The target is an ABM domain-containing protein from Actinomycetes, with this sequence: MPIRVMVSARIQEKDRDAFEEAYRSVTAAVRGTPGHLRDELLRDAEEPGRYVLLAEWESEEAFRAWEDAPGHRETAAPMFPYWSGGGIERRIYDLRARLDGVPSHG

The starting design is a 65-residue minibinder, with this sequence: MTRAERERQLEELLAAMREGLRELPEEIAGRDPNDPQYRYVARQAPKLYKAAIAWAERELRRVRR

This is the structural model for those sequences.
């Protein structure tokens, strides 16, 4: 069953560029992991210091196999310092419904 | 970013992570152990702090040669 993993934290203004670069580096290292489908970094439109990492995995089993693997913490390490003091929140959601929009063409 | 700016940034991150790790046992002890969000943080946070500290120390050695 597909899942969504949401990780949120607050990033200080001085660190935002470095954090976004670290995110790109970390996700490049995650790319190709069995069961990993998508990764997105979102910034709150009204509160620019708030970021959400939203990952899509084929199953909770695939995500936990990656999370529990010996190399997981080494892969994620470059991002953690930037958000460790920002009240990290992690949630795992089961996907219950999905509707994909149709691209607009004039 | 200059090398000097990067070194200063890493030093600040490392100090913050060491402080967070030092405070973590008290934070965990003061929270509701039945909160699923809290249980995740309690199981993973010590390991993540340690890995991030090791990473930052390696980066500092690299920047300083």
């Amino acid at each position: 069953m597909p899942i969504r993993v949401m990780v949120s934290a607050r990033i200080q203004e001085k660190d935002r560029d470095a954090f976004e670069e670290a995110y790109r580096s970390v996700t490049a290292a995650v790319r190709g992991t069995p069961g990993h489908l998508r990764d997105e970094l979102l910034r709150d439109a009204e509160e620019p210091g708030r970021y959400v990492l939203l990952a899509e995995w084929e199953s909770e089993e695939a995500f936990r196999a990656w999370e529990d693997a010996p190399g997981h913490r080494e892969t994620a390490a470059p991002m953690f310092p930037y958000w460790s003091g920002g009240g990290i929140e992690r949630r795992i959601y089961d996907l219950r419904a999905r509707l994909d929009g149709v691209p607009s063409h004039g | 970013m200059t090398r000097a700016e990067r070194e200063r940034q890493l030093e600040e991150l490392l100090a913050a992570m060491r402080e967070g790790l030092r405070e973590l046992p008290e934070e965990i002890a003061g929270r509701d152990p039945n909160d699923p969000q809290y249980r995740y943080v309690a199981r993973q946070a010590p390991k993540l702090y340690k890995a991030a500290i090791a990473w930052a120390e390696r980066e500092l050695r690299r920047v300083r040669r």

The site centres on a helical stretch of the target, where Ala77, Pro78, Phe80, Pro81 and Tyr82 form a largely nonpolar surface near the positively charged Arg73. It extends to a strand carrying Glu89 and Arg90. The binder's first helix meets target Pro81 and Tyr82, while its second runs from the strand across the helical stretch.

All structures and outcomes here are computational predictions, untested by experiment. Each trial mutates the reference, meaning the best design so far, and the mutations are carried forward only if they improve on it.

## Trial 1: Leu13 and Ala52

The binder gets tryptophan in place of Leu13 and isoleucine in place of Ala52. Leu13, on the first helix, rests against target Pro81 and Tyr82, and Ala52, on the second, against target Phe80 and Pro81. The takeaway for this pair is that predicted binding deteriorates. The variant has no reliable placement on the target. Either larger side chain could be crowding the surface around Pro81.

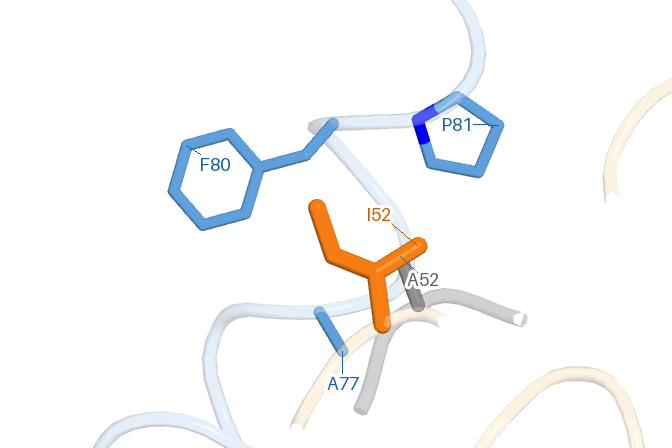
Isoleucine in place of binder Ala52, with the old side chain in gray, the new one in orange, and target Ala77, Phe80 and Pro81 in blue. Here and below, any dashes link polar atoms that lie close in one sampled model; the text follows the consensus of the predictions, so the two can differ.

## Trial 2: Ala45

Leucine goes in place of binder Ala45, a second-helix residue with no consistent target contact. Carrying this mutation, the binder is predicted to interact far more strongly than the reference. Leu45 reaches target Phe80 and Ile88, probably burying nonpolar surface that alanine is too short to cover. This design becomes the reference.

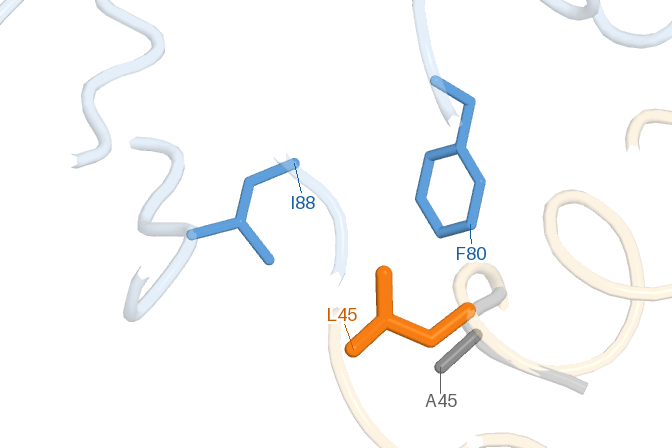
Leucine in place of binder Ala45, with target Phe80 and Ile88.

## Trial 3: Glu12 and Ala52

The binder takes threonine in place of Glu12, which grazes target Lys14, and glycine in place of Ala52, which sits against target Phe80 and Pro81. With both in place, it is predicted to outperform the reference.

Thr12 makes no lasting contact, and Gly52 only brushes target Ala77 and Pro81. Elsewhere, binder Gln9 gains a hydrogen bond to target Asp15, and binder Met17 reaches target Phe80. Removing alanine's methyl group may let the helices settle closer, although neither mutation can be credited alone. Both are carried forward.

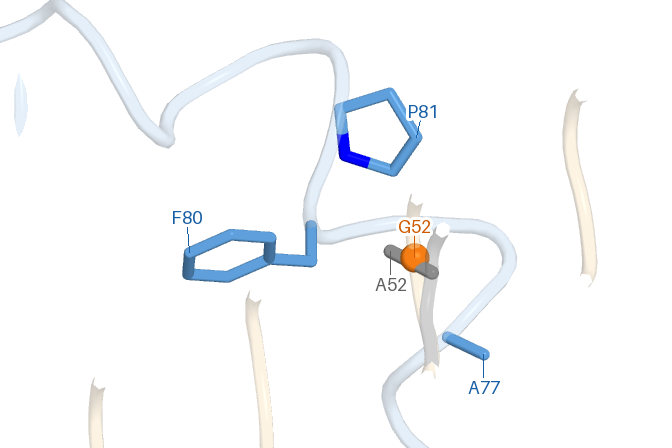
Glycine in place of binder Ala52, with target Ala77, Phe80 and Pro81.

## Trial 4: Trp55

Tyrosine goes in place of binder Trp55, which lies across target Ala77, Pro78 and Pro81 from the second helix. The upshot is that predicted binding deteriorates sharply. No dependable bound arrangement emerges. Proline rings stack well against aromatic faces, and tyrosine's single ring may cover too little of this patch.

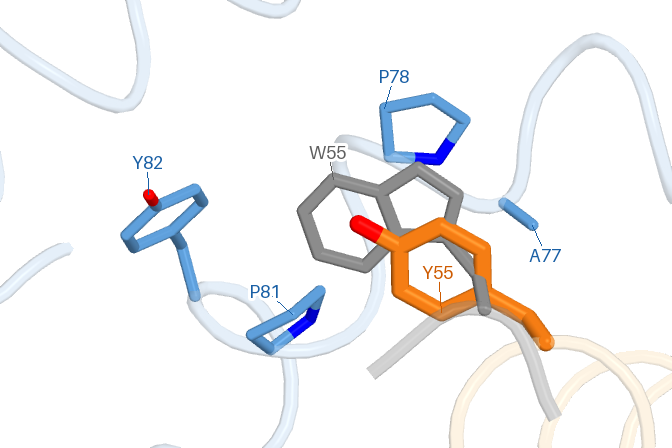
Tyrosine in place of binder Trp55, with target Ala77, Pro78, Pro81 and Tyr82.

## Trial 5: Leu48

Phenylalanine goes in place of binder Leu48, a second-helix residue touching target His72 and Phe80. Carrying it, the binder forms a much weaker modelled interaction than the reference. The ring keeps Phe80 but meets target Arg73 instead of His72. A flat ring may fit less well than branched leucine, though the contacts hardly explain so large a loss.

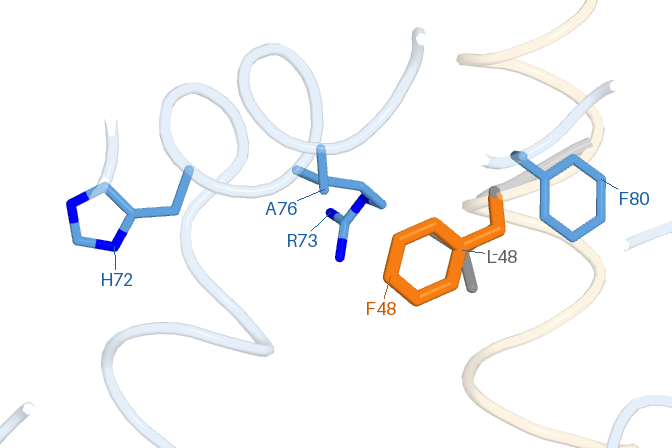
Phenylalanine in place of binder Leu48, with target His72, Arg73, Ala76 and Phe80.

## Trial 6: Gly52

Isoleucine goes in place of binder Gly52, which lightly touches target Ala77 and Pro81. With this mutation, the binder is predicted to fall far short of the reference.

Ile52 meets target Phe80, and the binder shifts. Its Gln9, Leu13 and Gln37 find new contacts with target Pro81, Phe80 and Arg91, respectively. However, the hydrogen bonds from binder Arg6 to target Tyr82 and from binder Gln9 to target Asp15 disappear, and Leu13 leaves Tyr82. The branched side chain seems to lever the binder out of position.

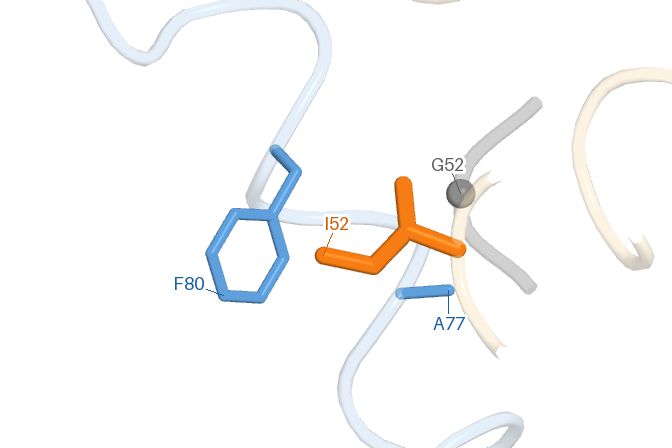
Isoleucine in place of binder Gly52, with target Ala77 and Phe80.

## Trial 7: Leu13

Phenylalanine goes in place of binder Leu13, which nestles against target Pro81 and Tyr82. The takeaway is a steep decline in predicted binding. The binder can no longer be placed with confidence, suggesting that this spot has too little room for a rigid aromatic ring.

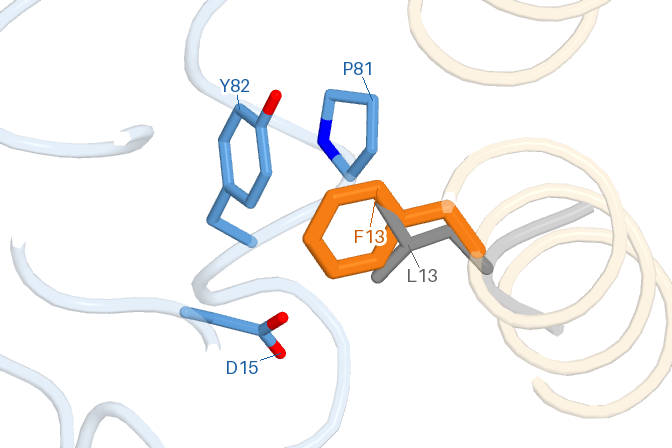
Phenylalanine in place of binder Leu13, with the variant laid onto the earlier design's pose beside target Asp15, Pro81 and Tyr82.

## Trial 8: Leu48

Tyrosine goes in place of binder Leu48, the neighbour of target His72 and Phe80. The resulting interaction is computed to be far weaker than that of the reference. Tyr48 hydrogen-bonds to His72 and lies against target His72, Arg73 and Phe80. These contacts look favorable and leave the loss unexplained, although drawing the hydroxyl out of water may carry a cost.

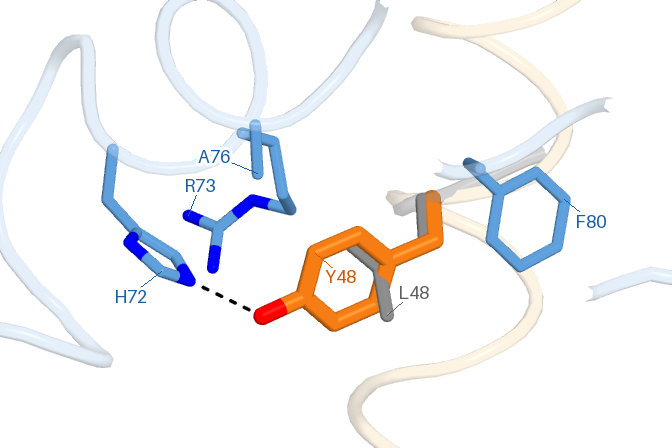
Tyrosine in place of binder Leu48, with target His72, Arg73, Ala76 and Phe80.

## Trial 9: Leu48

Methionine in place of binder Leu48 offers target His72 and Phe80 a flexible, unbranched partner. With it, the binder is expected to underperform the reference by a wide margin. Met48 touches target Phe80 and Trp83. Binder Ala51 gains contact with Phe80, but binder Met17, Leu45 and Tyr49 all lose it, so disrupted packing around that ring is the likely cause.

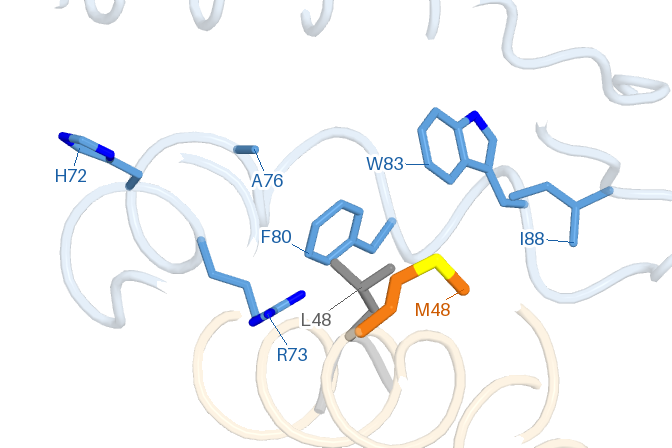
Methionine in place of binder Leu48, with target His72, Arg73, Ala76, Phe80, Trp83 and Ile88.

## Trial 10: Leu13

Serine goes in place of binder Leu13, which covers target Pro81 and Tyr82. The result is that predicted binding worsens greatly. Ser13 retains only Pro81, and hydrogen bonds are lost from binder Gln9 to target Asp15 and from binder Gln44 to target Asp68. Taken with the phenylalanine result, this suggests that position 13 needs a medium-sized nonpolar side chain.

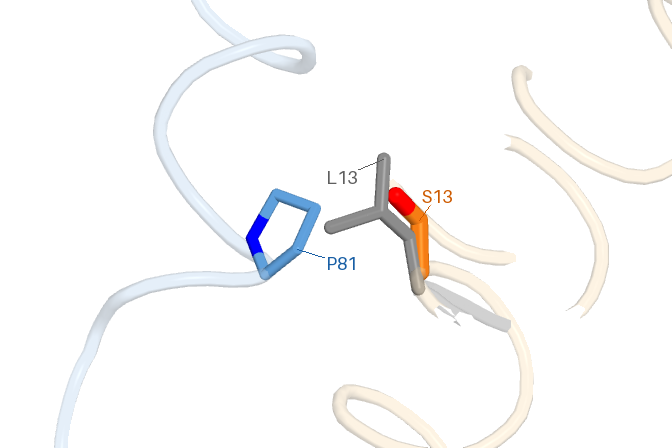
Serine in place of binder Leu13 beside target Pro81, with the old binder laid onto the new pose.

## Trial 11: Gly52

Serine goes in place of binder Gly52, which skims target Ala77 and Pro81. Carrying serine, the binder forms a predicted interaction that roughly matches that of the reference. Ser52 hydrogen-bonds to the Ala77 backbone and contacts target Phe80 and Pro81, while binder Met17 loses Phe80. The gains and the loss may cancel. The reference keeps glycine.

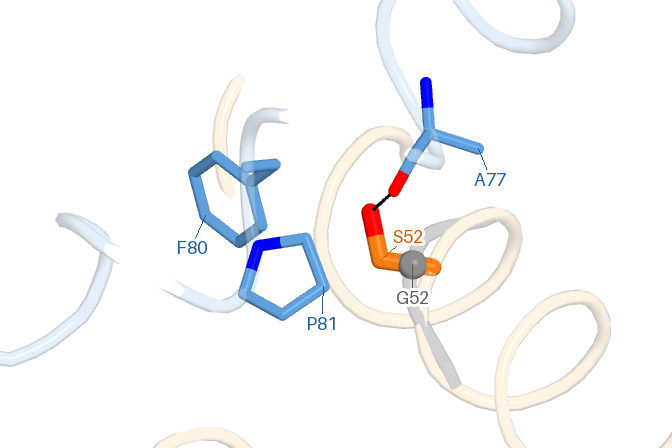
Serine in place of binder Gly52, with target Ala77, Phe80 and Pro81.

## Trial 12: Arg39 and Ala51

The binder's second helix receives tryptophan in place of Arg39, which lies near the like-charged target Arg64, and leucine in place of Ala51, which touches target Arg73. With these in place, the binder is predicted to trail the reference badly.

Trp39 finds no stable partner, while Leu51 contacts target Arg73 and Glu74. Binder Gln44 gains a hydrogen bond to Arg73, and binder Met17 loses target Phe80. Any relief of charge repulsion appears to be outweighed, but either mutation could be responsible.

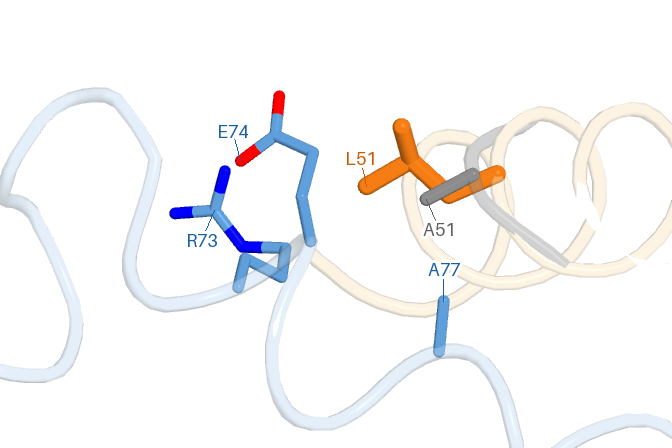
Leucine in place of binder Ala51, with target Arg73, Glu74 and Ala77.

## Trial 13: Arg6

Tyrosine goes in place of binder Arg6, which hydrogen-bonds from the first helix to target Tyr82. The takeaway here is that modelled binding weakens. Tyr6 only grazes Tyr82, and binder Leu45 loses target Ile88. The stiff ring probably cannot reproduce the bond made by arginine's long, flexible side chain.

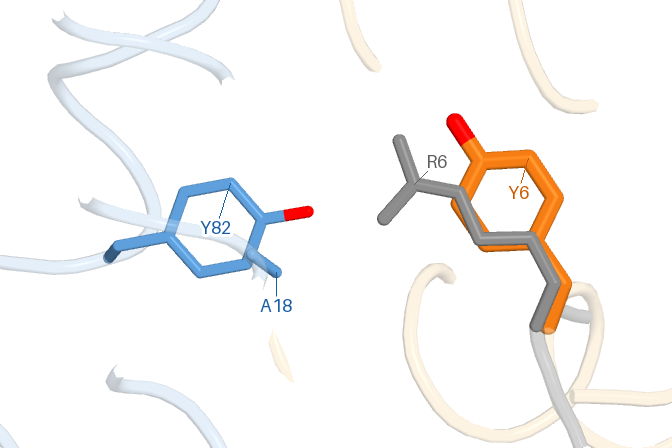
Tyrosine in place of binder Arg6, with target Ala18 and Tyr82.

## Trial 14: Leu48

Tryptophan goes in place of binder Leu48, which leans on target His72 and Phe80. Carrying it, the binder is predicted to interact about as strongly as the reference. Trp48 spans target His72, Arg73, Ala76 and Phe80, and binder Gln44 gains a hydrogen bond to Arg73. This broader coverage may compensate for losing leucine's fit, so size alone cannot explain the phenylalanine and tyrosine results. Leucine stays.

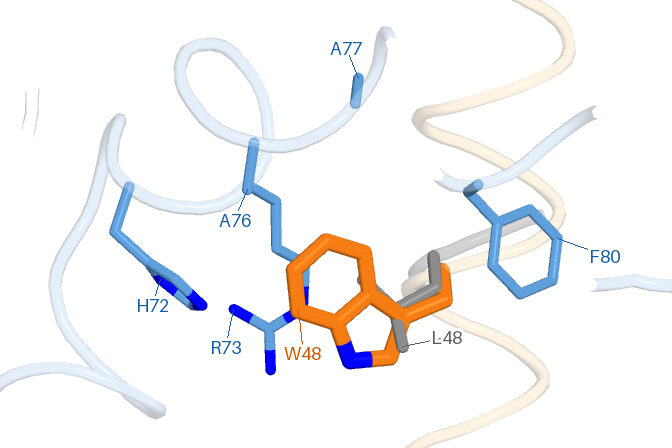
Tryptophan in place of binder Leu48, with target His72, Arg73, Ala76, Ala77 and Phe80.

## Trial 15: Gly52

Glutamate goes in place of binder Gly52, at the edge of contact with target Ala77 and Pro81. The upshot is a large drop in predicted binding. No trustworthy pose is found, plausibly because glutamate brings both bulk and charge into a tight, mostly nonpolar space.

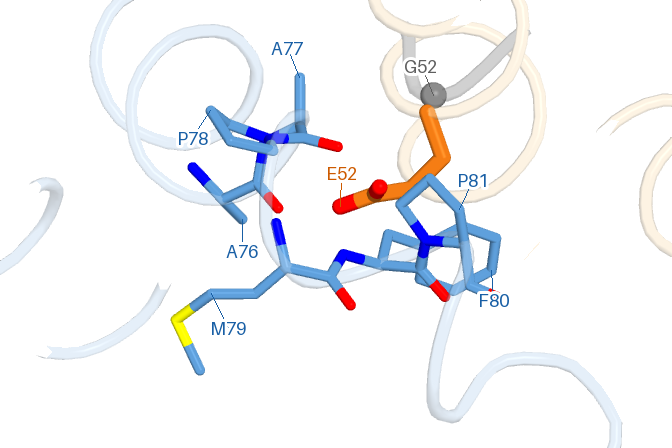
Glutamate in place of binder Gly52, with the variant laid onto the earlier design's pose beside target Ala76 through Pro81.

## Trial 16: Met17 and Tyr49

The binder gets isoleucine in place of Met17, which touches target Phe80 and Pro81, and glutamate in place of Tyr49, which touches target Phe80 and Ser84. Carrying both, it forms a far weaker predicted interaction than the reference. Its position on the target becomes uncertain. Packing against Phe80 may suffer from both helices at once, but the two effects cannot be separated.

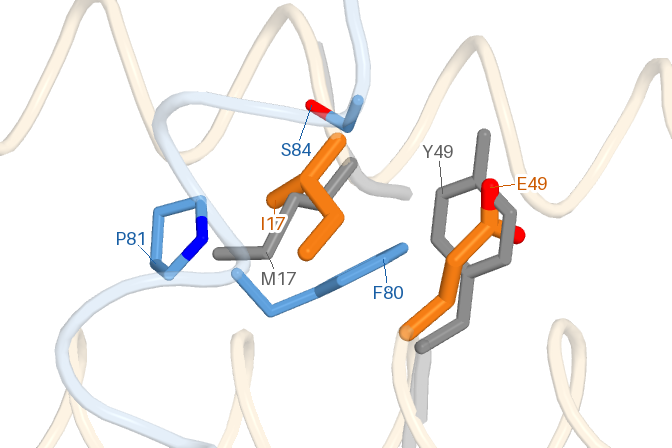
Isoleucine in place of binder Met17 and glutamate in place of binder Tyr49, with target Phe80, Pro81 and Ser84.

## Trial 17: Lys47

Histidine goes in place of binder Lys47, a second-helix residue that lies against target Arg73 and brings like charges together. With histidine in place, the binder is predicted to outperform the reference. His47 still contacts Arg73 but is mostly uncharged at neutral pH, so it probably preserves the packing while easing repulsion. This design becomes the reference.

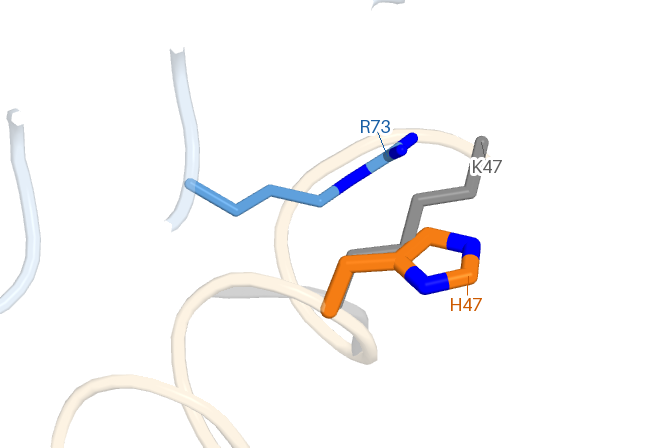
Histidine in place of binder Lys47, with target Arg73.

## Trial 18: Gln9

Isoleucine goes in place of binder Gln9, the first-helix residue hydrogen-bonded to target Asp15. The takeaway is that computed binding deteriorates severely. Ile9 scarcely reaches Asp15, and binder Arg6 also loses its hydrogen bond to target Tyr82. A nonpolar side chain cannot bond to the carboxylate, which likely loosens this end of the helix.

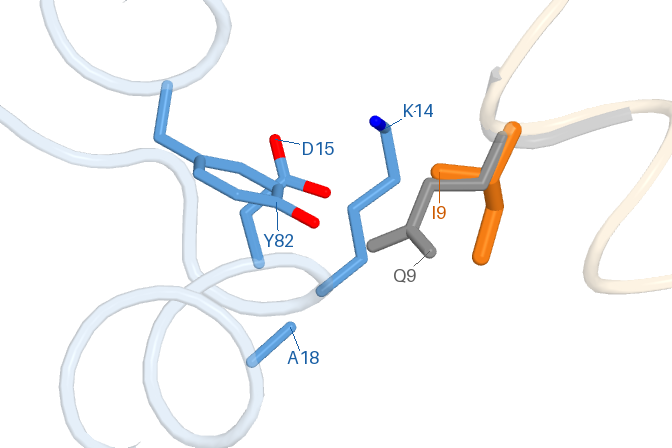
Isoleucine in place of binder Gln9, with target Lys14, Asp15, Ala18 and Tyr82.

## Trial 19: Gly52

Tryptophan goes in place of binder Gly52, which in the current reference brushes target Ala77, Phe80 and Pro81. Carrying it, the binder is expected to interact much more weakly than the reference. It adopts no convincing pose, consistent with a gap that admits only small residues.

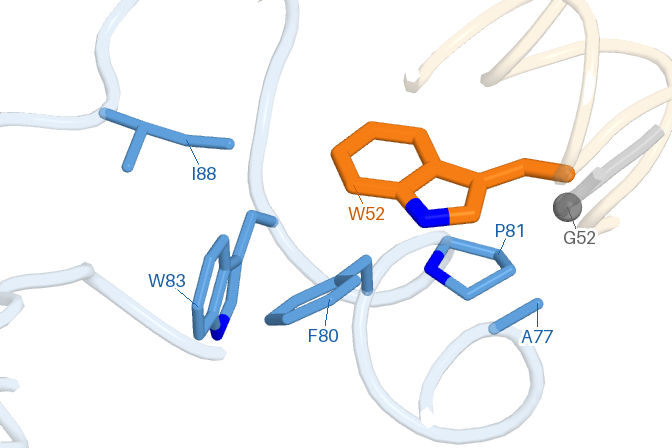
Tryptophan in place of binder Gly52, with target Ala77, Phe80, Pro81, Trp83 and Ile88.

## What this target wants

The best design comes from trial 17 and is predicted to bind far better than the start, with a confidently modelled interface. It carries threonine in place of Glu12, leucine in place of Ala45, histidine in place of Lys47 and glycine in place of Ala52.

Its sequence is: MTRAERERQLETLLAAMREGLRELPEEIAGRDPNDPQYRYVARQLPHLYKAGIAWAERELRRVRR

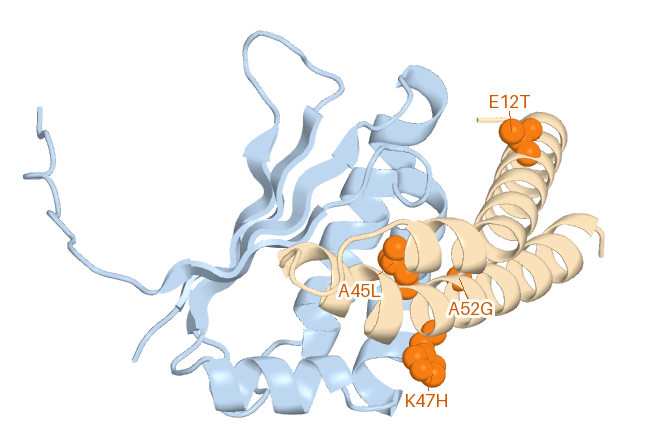
The whole final complex, with the target in pale blue, the binder in pale orange and the side chains that differ from the start as orange spheres.

The predictions favor a closely fitted nonpolar surface around target Phe80 and Pro81, supplied by binder Leu13, Met17, Leu45, Leu48, Tyr49 and Trp55. Position 45 benefits from leucine's reach to target Phe80 and Ile88, position 13 prefers leucine's intermediate size, and position 55 prefers tryptophan's broad face. Position 48 accepts leucine or tryptophan, while position 52 does best with something as small as glycine or serine.

Around this core, the predictions favor hydrogen bonds from binder Arg6 and Gln9 to target Tyr82 and Asp15, and histidine over lysine at position 47, beside target Arg73. Binder Gln37 and Tyr40 meet the target's strand, and binder Gln44 bonds to target Asp68, though no trial tests their importance.

The changes to avoid, by these predictions, are bulk or charge at binder position 52, an aromatic or small polar residue at 13, tyrosine at 55, phenylalanine, tyrosine or methionine at 48, and mutations that give up the first helix's hydrogen bonds to the target.